Biochemist: Which surface of the target, UniProt Q9ZU90, does this 100-residue minibinder cover?

The target sequence is MKTELEEEEEEEWRSVHEVLLIVLPYLHSLFELLSMIRVSRSLRDAIRDETALWTKLVIEPPLSSRLTDDILSEFSSKSAGKLKTLILRQCLMVTNKGLRRVVDANPLITKIIVPGCSGLTPEGIMECVESLSKNNHKLETLHINGVNGFTKQHLSALYTYLSSEGTIDLEVCPKCDEVRMIPSCSRESCNQKQRKCRGCWLCIPRCAECAVCLVGSDTESQEAACGNDDVLCLECWLVLPKCRFCNKPYCTNHSSRRHEIAITDAASRPSFECEACYYRAGTNPYEVDYQI

The starting binder is TDQERINDYMQEANELQDEGNYELAVLMFFLAIFISREHNDKTMVAQIYNRLATLFSQMGNHELAIWWYRFALYVATELGDQETIQDVRDELERIKSQHE

Computed backbone of the complex, before any changes:
Amino acid sequence: MKTELEEEEEEEWRSVHEVLLIVLPYLHSLFELLSMIRVSRSLRDAIRDETALWTKLVIEPPLSSRLTDDILSEFSSKSAGKLKTLILRQCLMVTNKGLRRVVDANPLITKIIVPGCSGLTPEGIMECVESLSKNNHKLETLHINGVNGFTKQHLSALYTYLSSEGTIDLEVCPKCDEVRMIPSCSRESCNQKQRKCRGCWLCIPRCAECAVCLVGSDTESQEAACGNDDVLCLECWLVLPKCRFCNKPYCTNHSSRRHEIAITDAASRPSFECEACYYRAGTNPYEVDYQI
Amino acid sequence: TDQERINDYMQEANELQDEGNYELAVLMFFLAIFISREHNDKTMVAQIYNRLATLFSQMGNHELAIWWYRFALYVATELGDQETIQDVRDELERIKSQHE
């Protein structure tokens, strides 16, 4: 017979389970799910039994930098062939073979979202999509920006494998006729009836931070520290942290290039020096080139 | 308000962590994360990631603690929050040296 103490323990366990049911639909990434498995046996068992969690595999930075083909196969095997959505963002170590292995083991995949996976090629993507098209299966979403070398012929062929409303995040740029990602622009005048700024990054000058176009006589650009002639709109320039010496900011994507300046004053916050100022000074005590 | 809900979940999570009820503490931290993400409050998200890292370190799971610190570092780097970046780097080095 259950005692009052055993009933109280069961009520506490059910309370944990009740909160878990509220949390589960909002879990974003595989790592969050795997972390909860390591908290307790009761969470592990509840998560293992929830089959809906295993139809989607999401791997994003910073975890994506550690993802190899073998690790990808290990994680995808947990879906037992029921995977429908595969999201790999900036997984530079994943190759055509790794992606193909996942696709072959998971014939129900309808969404492949692999932006910035530069270890993939157009041919590898074509093979994966062809493999999925067997048995009249139709892919619904294919996001492949950051995979180099797509041509108009590739894009046309890919659309034959998609459902009638399927989408690809690359298109033919109306300015240069190359297959590119066309960024959206949040500027009000561009979102209305006029599409003056419809074009790829090479054809339309844009803020490196927010992608708003910088065309027009009244639009001024601000220099970024990022190099490659990257520029910023004034609004982004004003809010981004600046190099102590040249007053130029990095965009968020290039923020890892900052050289931290040691705090020499208790009242000051840490600041940084950009790469250009760091190497232009010519007094770098830690010159890295002699180390290779 | 949603900010008050975040603060309540964080306070509850901290109290549960101090009591050793890591199951509910983790769940309360995730409730706070969900609200913070809906409001695009990346500063709060980085703070909660840091709290999750300390929770897993307290549990003795240093591998997970290191990864949650890396998530906090990733978000803090996007924000340009140099103080948080340095604090997280110091914690990462402390944990790694203890496992060397």

Structural biologist: A largely hydrophobic, helical patch. Binder helix 2 lies across target V16, V19, V23 and Y26, helix 3 meets target V39, and helix 4 covers target F31 and P62. All structures and outcomes here are computed predictions about the interface, not measurements.

Biochemist: With that binder as the baseline, is the M59→Q, Y74→D mutant better, worse or equivalent?

Structural biologist: Equivalent, by prediction. Binder Q59 trades methionine's packing against target V39 for a hydrogen bond to its backbone, while D74 gives up the tyrosine's contacts with target P61 and P62. Neither replacement stays.

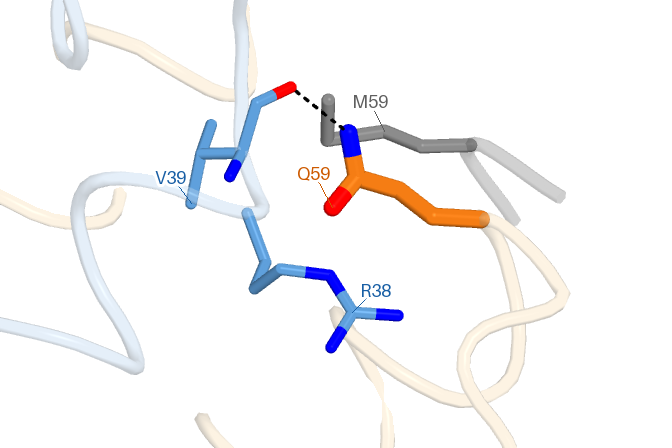
Binder M59→Q beside target R38 and V39, with the old side chain gray, the new one orange and target residues blue. Each close-up shows one of several predicted models, with close polar atoms joined by dashes; some don't hold up in repeat predictions, and the text doesn't count them.

Biochemist: Suppose only Y74→D is present. Is this a poorer binder?

Structural biologist: No, it's predicted to be about as good. The pose shifts, and this helix 4 position leaves the two target prolines and just grazes target S256. The ring seems dispensable, but the baseline stands.

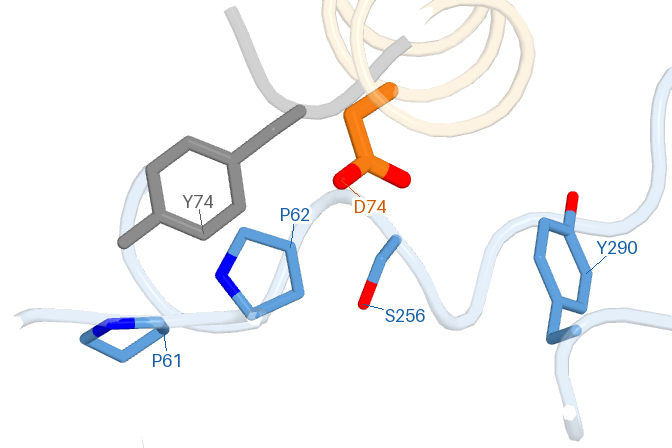
Binder Y74→D with target P61, P62, S256 and Y290.

Biochemist: Do L31→M and R70→Y disrupt association?

Structural biologist: No, modelled association is essentially unaffected. Binder M31 keeps target V23 and adds I22. Binder Y70 removes a positive charge near target R66 but only brushes P62. Other contacts come and go, and neither replacement is kept.

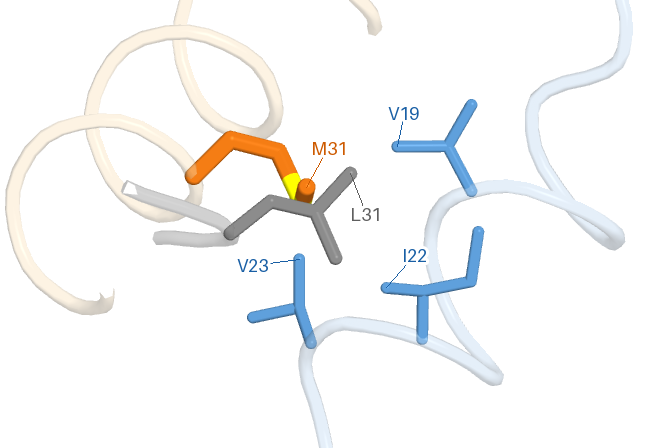
Binder L31→M with target V19, I22 and V23.

Biochemist: Does E38→Y with Y74→D compromise binding relative to the baseline?

Structural biologist: No, it's a predicted improvement and becomes the baseline. Binder position 38, in helix 2, has no stable target contact either way, and D74 again loses the prolines. Binder F34 gains target V23 and L27, so the effect may be indirect; the replaced residues' own contacts don't explain it.

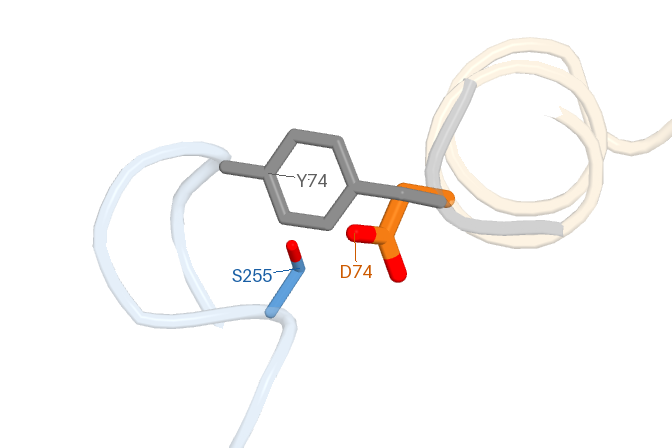
Binder Y74→D near target S255, with the old binder superimposed on the new pose.

Biochemist: What's the effect of Y38→E with I85→F?

Structural biologist: Positive, in the prediction. Binder position 38 returns to glutamate, still without a lasting contact. In helix 5, F85 rests against target P270, which isoleucine doesn't steadily reach in the preceding baseline. Aromatic rings stack well on proline, which may contribute. This mutant is now the baseline.

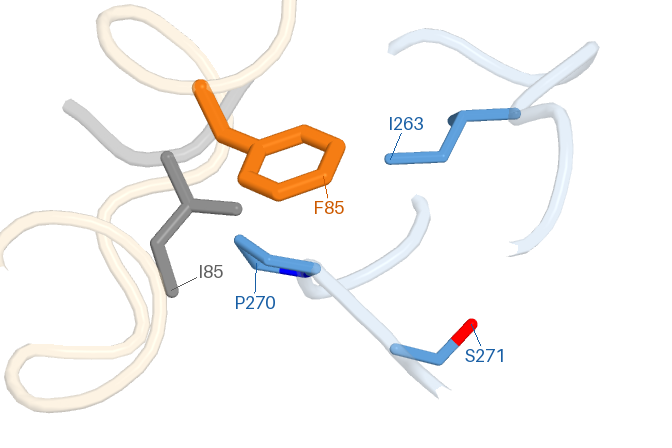
Binder I85→F with target I263, P270 and S271.

Biochemist: Evaluate I33→M with F85→I: better, worse or equivalent?

Structural biologist: A worse binder, as computed, so both are dropped. Binder I85 lets go of target P270, while M33 in helix 2 makes only a glancing new contact with target E32.

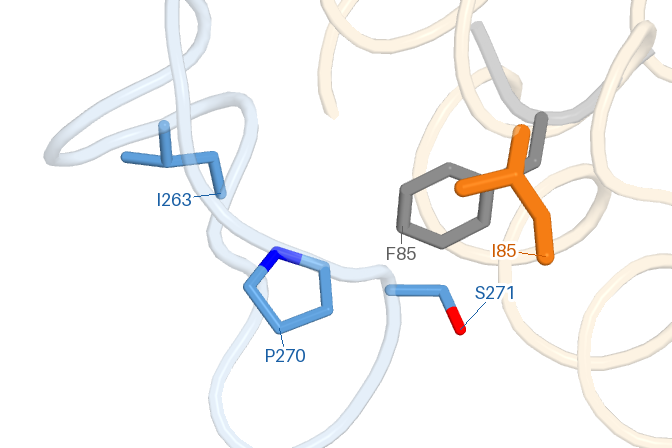
Binder F85→I with target I263, P270 and S271.

Biochemist: Suppose I33→L accompanies F85→I instead. Does the binder become poorer?

Structural biologist: No, it's expected to bind about as well. Binder L33 skims target E32, and I85 exchanges target P270 for a faint touch on E260. These contacts don't explain the difference from the previous mutant. The baseline holds.

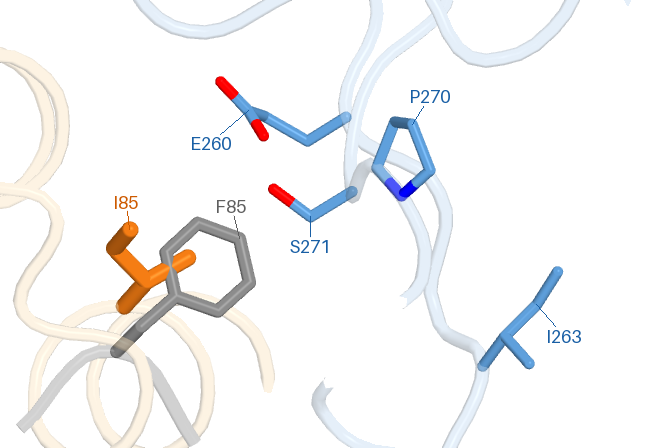
Binder F85→I with target E260, I263, P270 and S271.

Biochemist: Do D81→N and F85→I disrupt association?

Structural biologist: Yes, predicted association is disrupted, and neither is kept. Binder loop residue 81 loses its charge and its marginal contact with target P270. Yet I85 still sits against that proline, so simply losing contact at 85 can't be the reason.

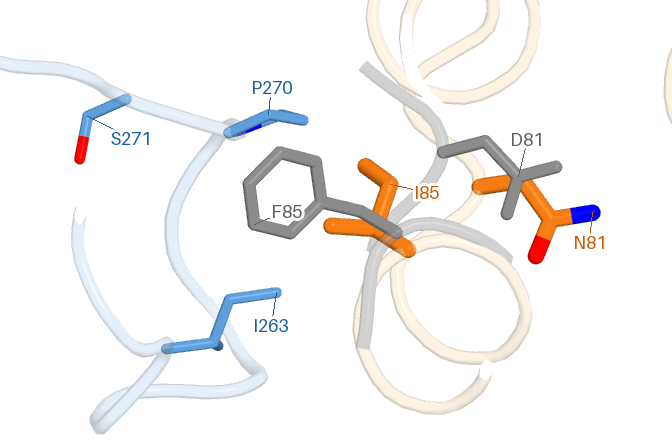
Binder F85→I and D81→N with target I263, P270 and S271.

Biochemist: Does E38→R with F85→I compromise binding?

Structural biologist: No, its predicted binding matches the baseline, which stays. Binder position 38 still lacks a steady partner after the charge reversal, and I85 retains target P270. In helix 2, binder L27 gains target M36, and binder F30 gains target V23.

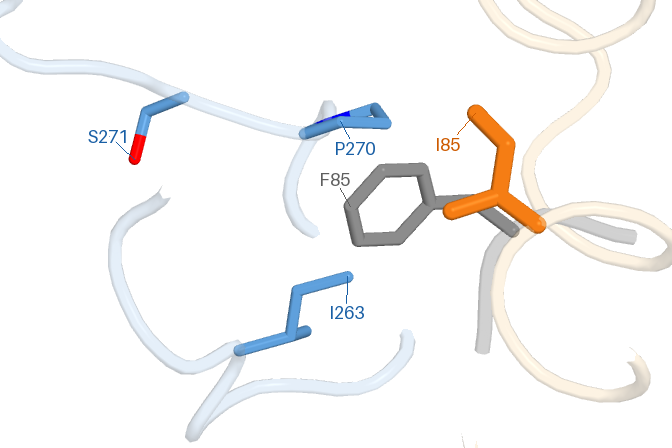
Binder F85→I with target I263, P270 and S271.

Biochemist: What's the effect of F71→M with F85→I?

Structural biologist: Neutral, as modelled. The pose shifts, and binder M71 in helix 4 keeps target F31 but loses P62, while I85 moves from target P270 to E260. Methionine may preserve enough hydrophobic cover over F31. The baseline is unchanged.

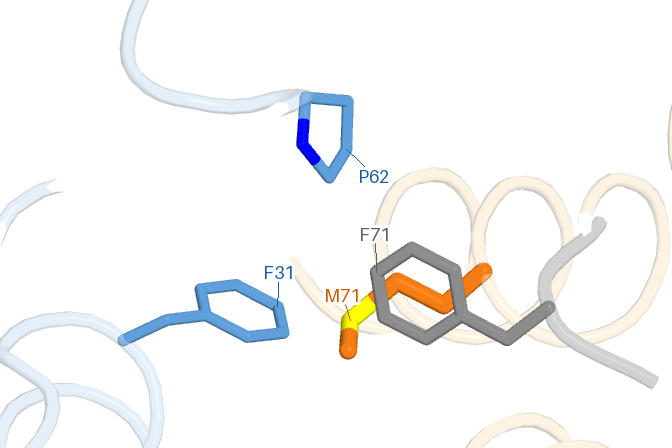
Binder F71→M with target F31 and P62.

Biochemist: Evaluate M59→L, N61→E and K96→E together: better, worse or equivalent?

Structural biologist: A better binder, by prediction, and all three enter the baseline. Binder L59 keeps target V39. In the adjoining loop, N61 hardly reaches target R38, whereas E61 lies against it and forms a salt bridge. Binder position 96 has no stable target contact before or after. Pairing opposite charges is a plausible explanation, but no mutant isolates it.

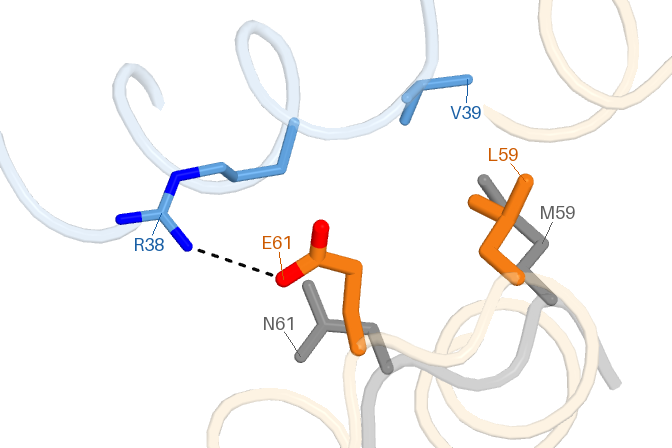
Binder M59→L and N61→E with target R38 and V39.

Biochemist: Suppose L24→W, F30→I and D74→A are present. Is the binder poorer?

Structural biologist: No, it's computed to be about as good. Binder W24 adds target V19 to V16. Binder I30 keeps target L27 and M36, loses E32 and gains V23 and Y26. A74, like the aspartate, merely grazes target R258. Binder L27 and M28 lose target V19, so packing seems redistributed rather than improved. None carries forward.

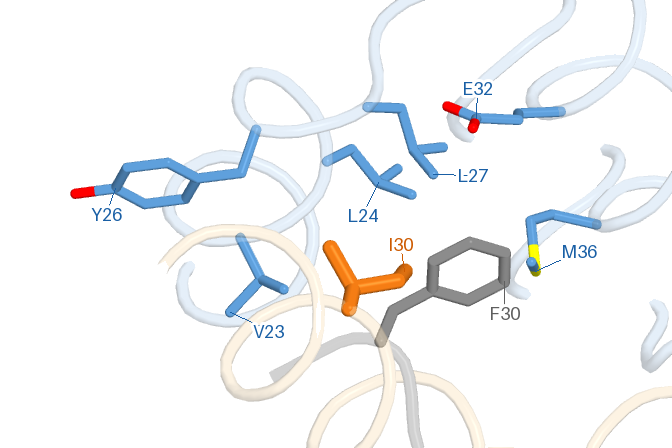
Binder F30→I with target V23, L24, Y26, L27, E32 and M36.

Biochemist: Do I33→L, R70→E and F85→I disrupt association?

Structural biologist: Yes, in the prediction, so the baseline stays. Binder positions 33 and 70 have no steady partners either way, but I85 loses the ring's contacts with target E260 and P270. The pose shifts, and the salt bridge from binder E63 to target R66 disappears. Either loss could matter; no single replacement can be blamed.

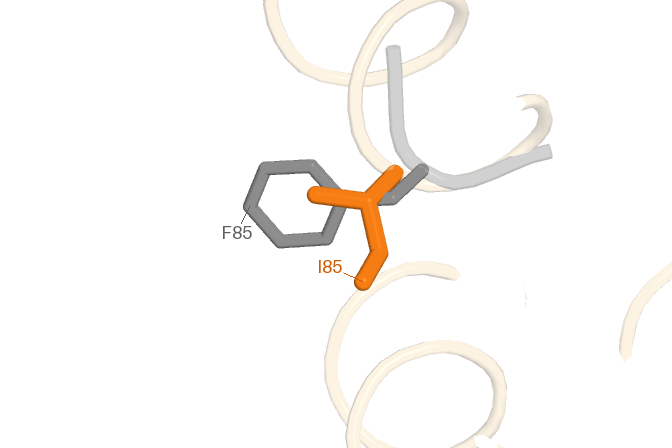
Binder F85→I, with the old binder superimposed on the new pose and no target residue near enough to draw.

Biochemist: Does L24→Y compromise binding relative to the baseline?

Structural biologist: No, it's predicted to match it and isn't kept. Where leucine contacts target V16, binder Y24 hydrogen-bonds to the backbone of target R14, S15 and V16 and also reaches V19. Binder M28 loses target V19, however. That loss, or the cost of stripping water from polar groups, may offset the gains.

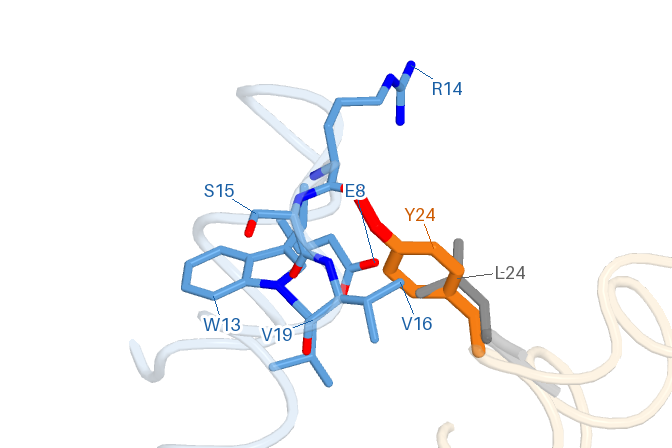
Binder L24→Y with target E8, W13, R14, S15, V16 and V19.

Biochemist: Which design is best overall?

Structural biologist: The one carrying M59→L, N61→E, Y74→D, I85→F and K96→E. Its predicted binding is far better than the starting binder's, and its interface is modelled with confidence.

Its sequence is TDQERINDYMQEANELQDEGNYELAVLMFFLAIFISREHNDKTMVAQIYNRLATLFSQLGEHELAIWWYRFALDVATELGDQETFQDVRDELERIESQHE

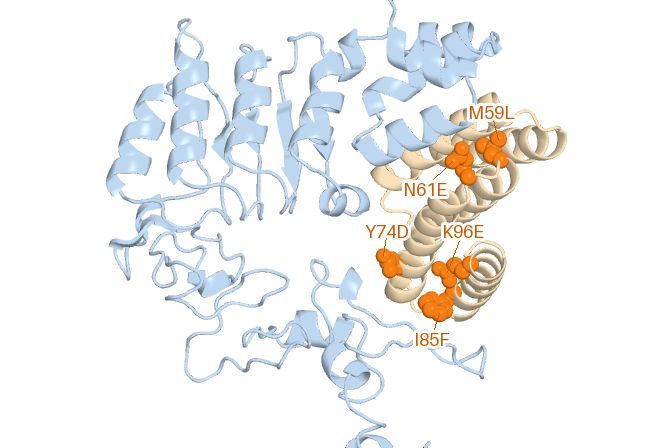
The whole final complex, with the target pale blue, the binder pale orange and side chains that differ from the start as orange spheres.

Biochemist: So what does this target want from a binder?

Structural biologist: The predictions favor a hydrophobic core with complementary charges around it. Binder L24, L27, F30, L31 and F34 cover the target from V16 to M36. Binder F56 and L59 meet target V39, and binder L64, W67, W68 and F71 surround target F31. Many of these positions go unvaried, so their roles are inferred from contacts.

Around that core, the best model pairs binder R37 with target E32, and acidic binder E61 and E63 with target R38 and R66. Phenylalanine at binder 85, against target E260 and P270, looks preferable, though not essential: mutants restoring isoleucine, always alongside other replacements, either match the baseline or fall behind. Binder 74 needs no aromatic ring.

The predictions argue for caution about giving up F85 or those salt bridges, and against adding bulk at binder 24 merely to collect contacts, since neither mutant with a ring there improves predicted binding.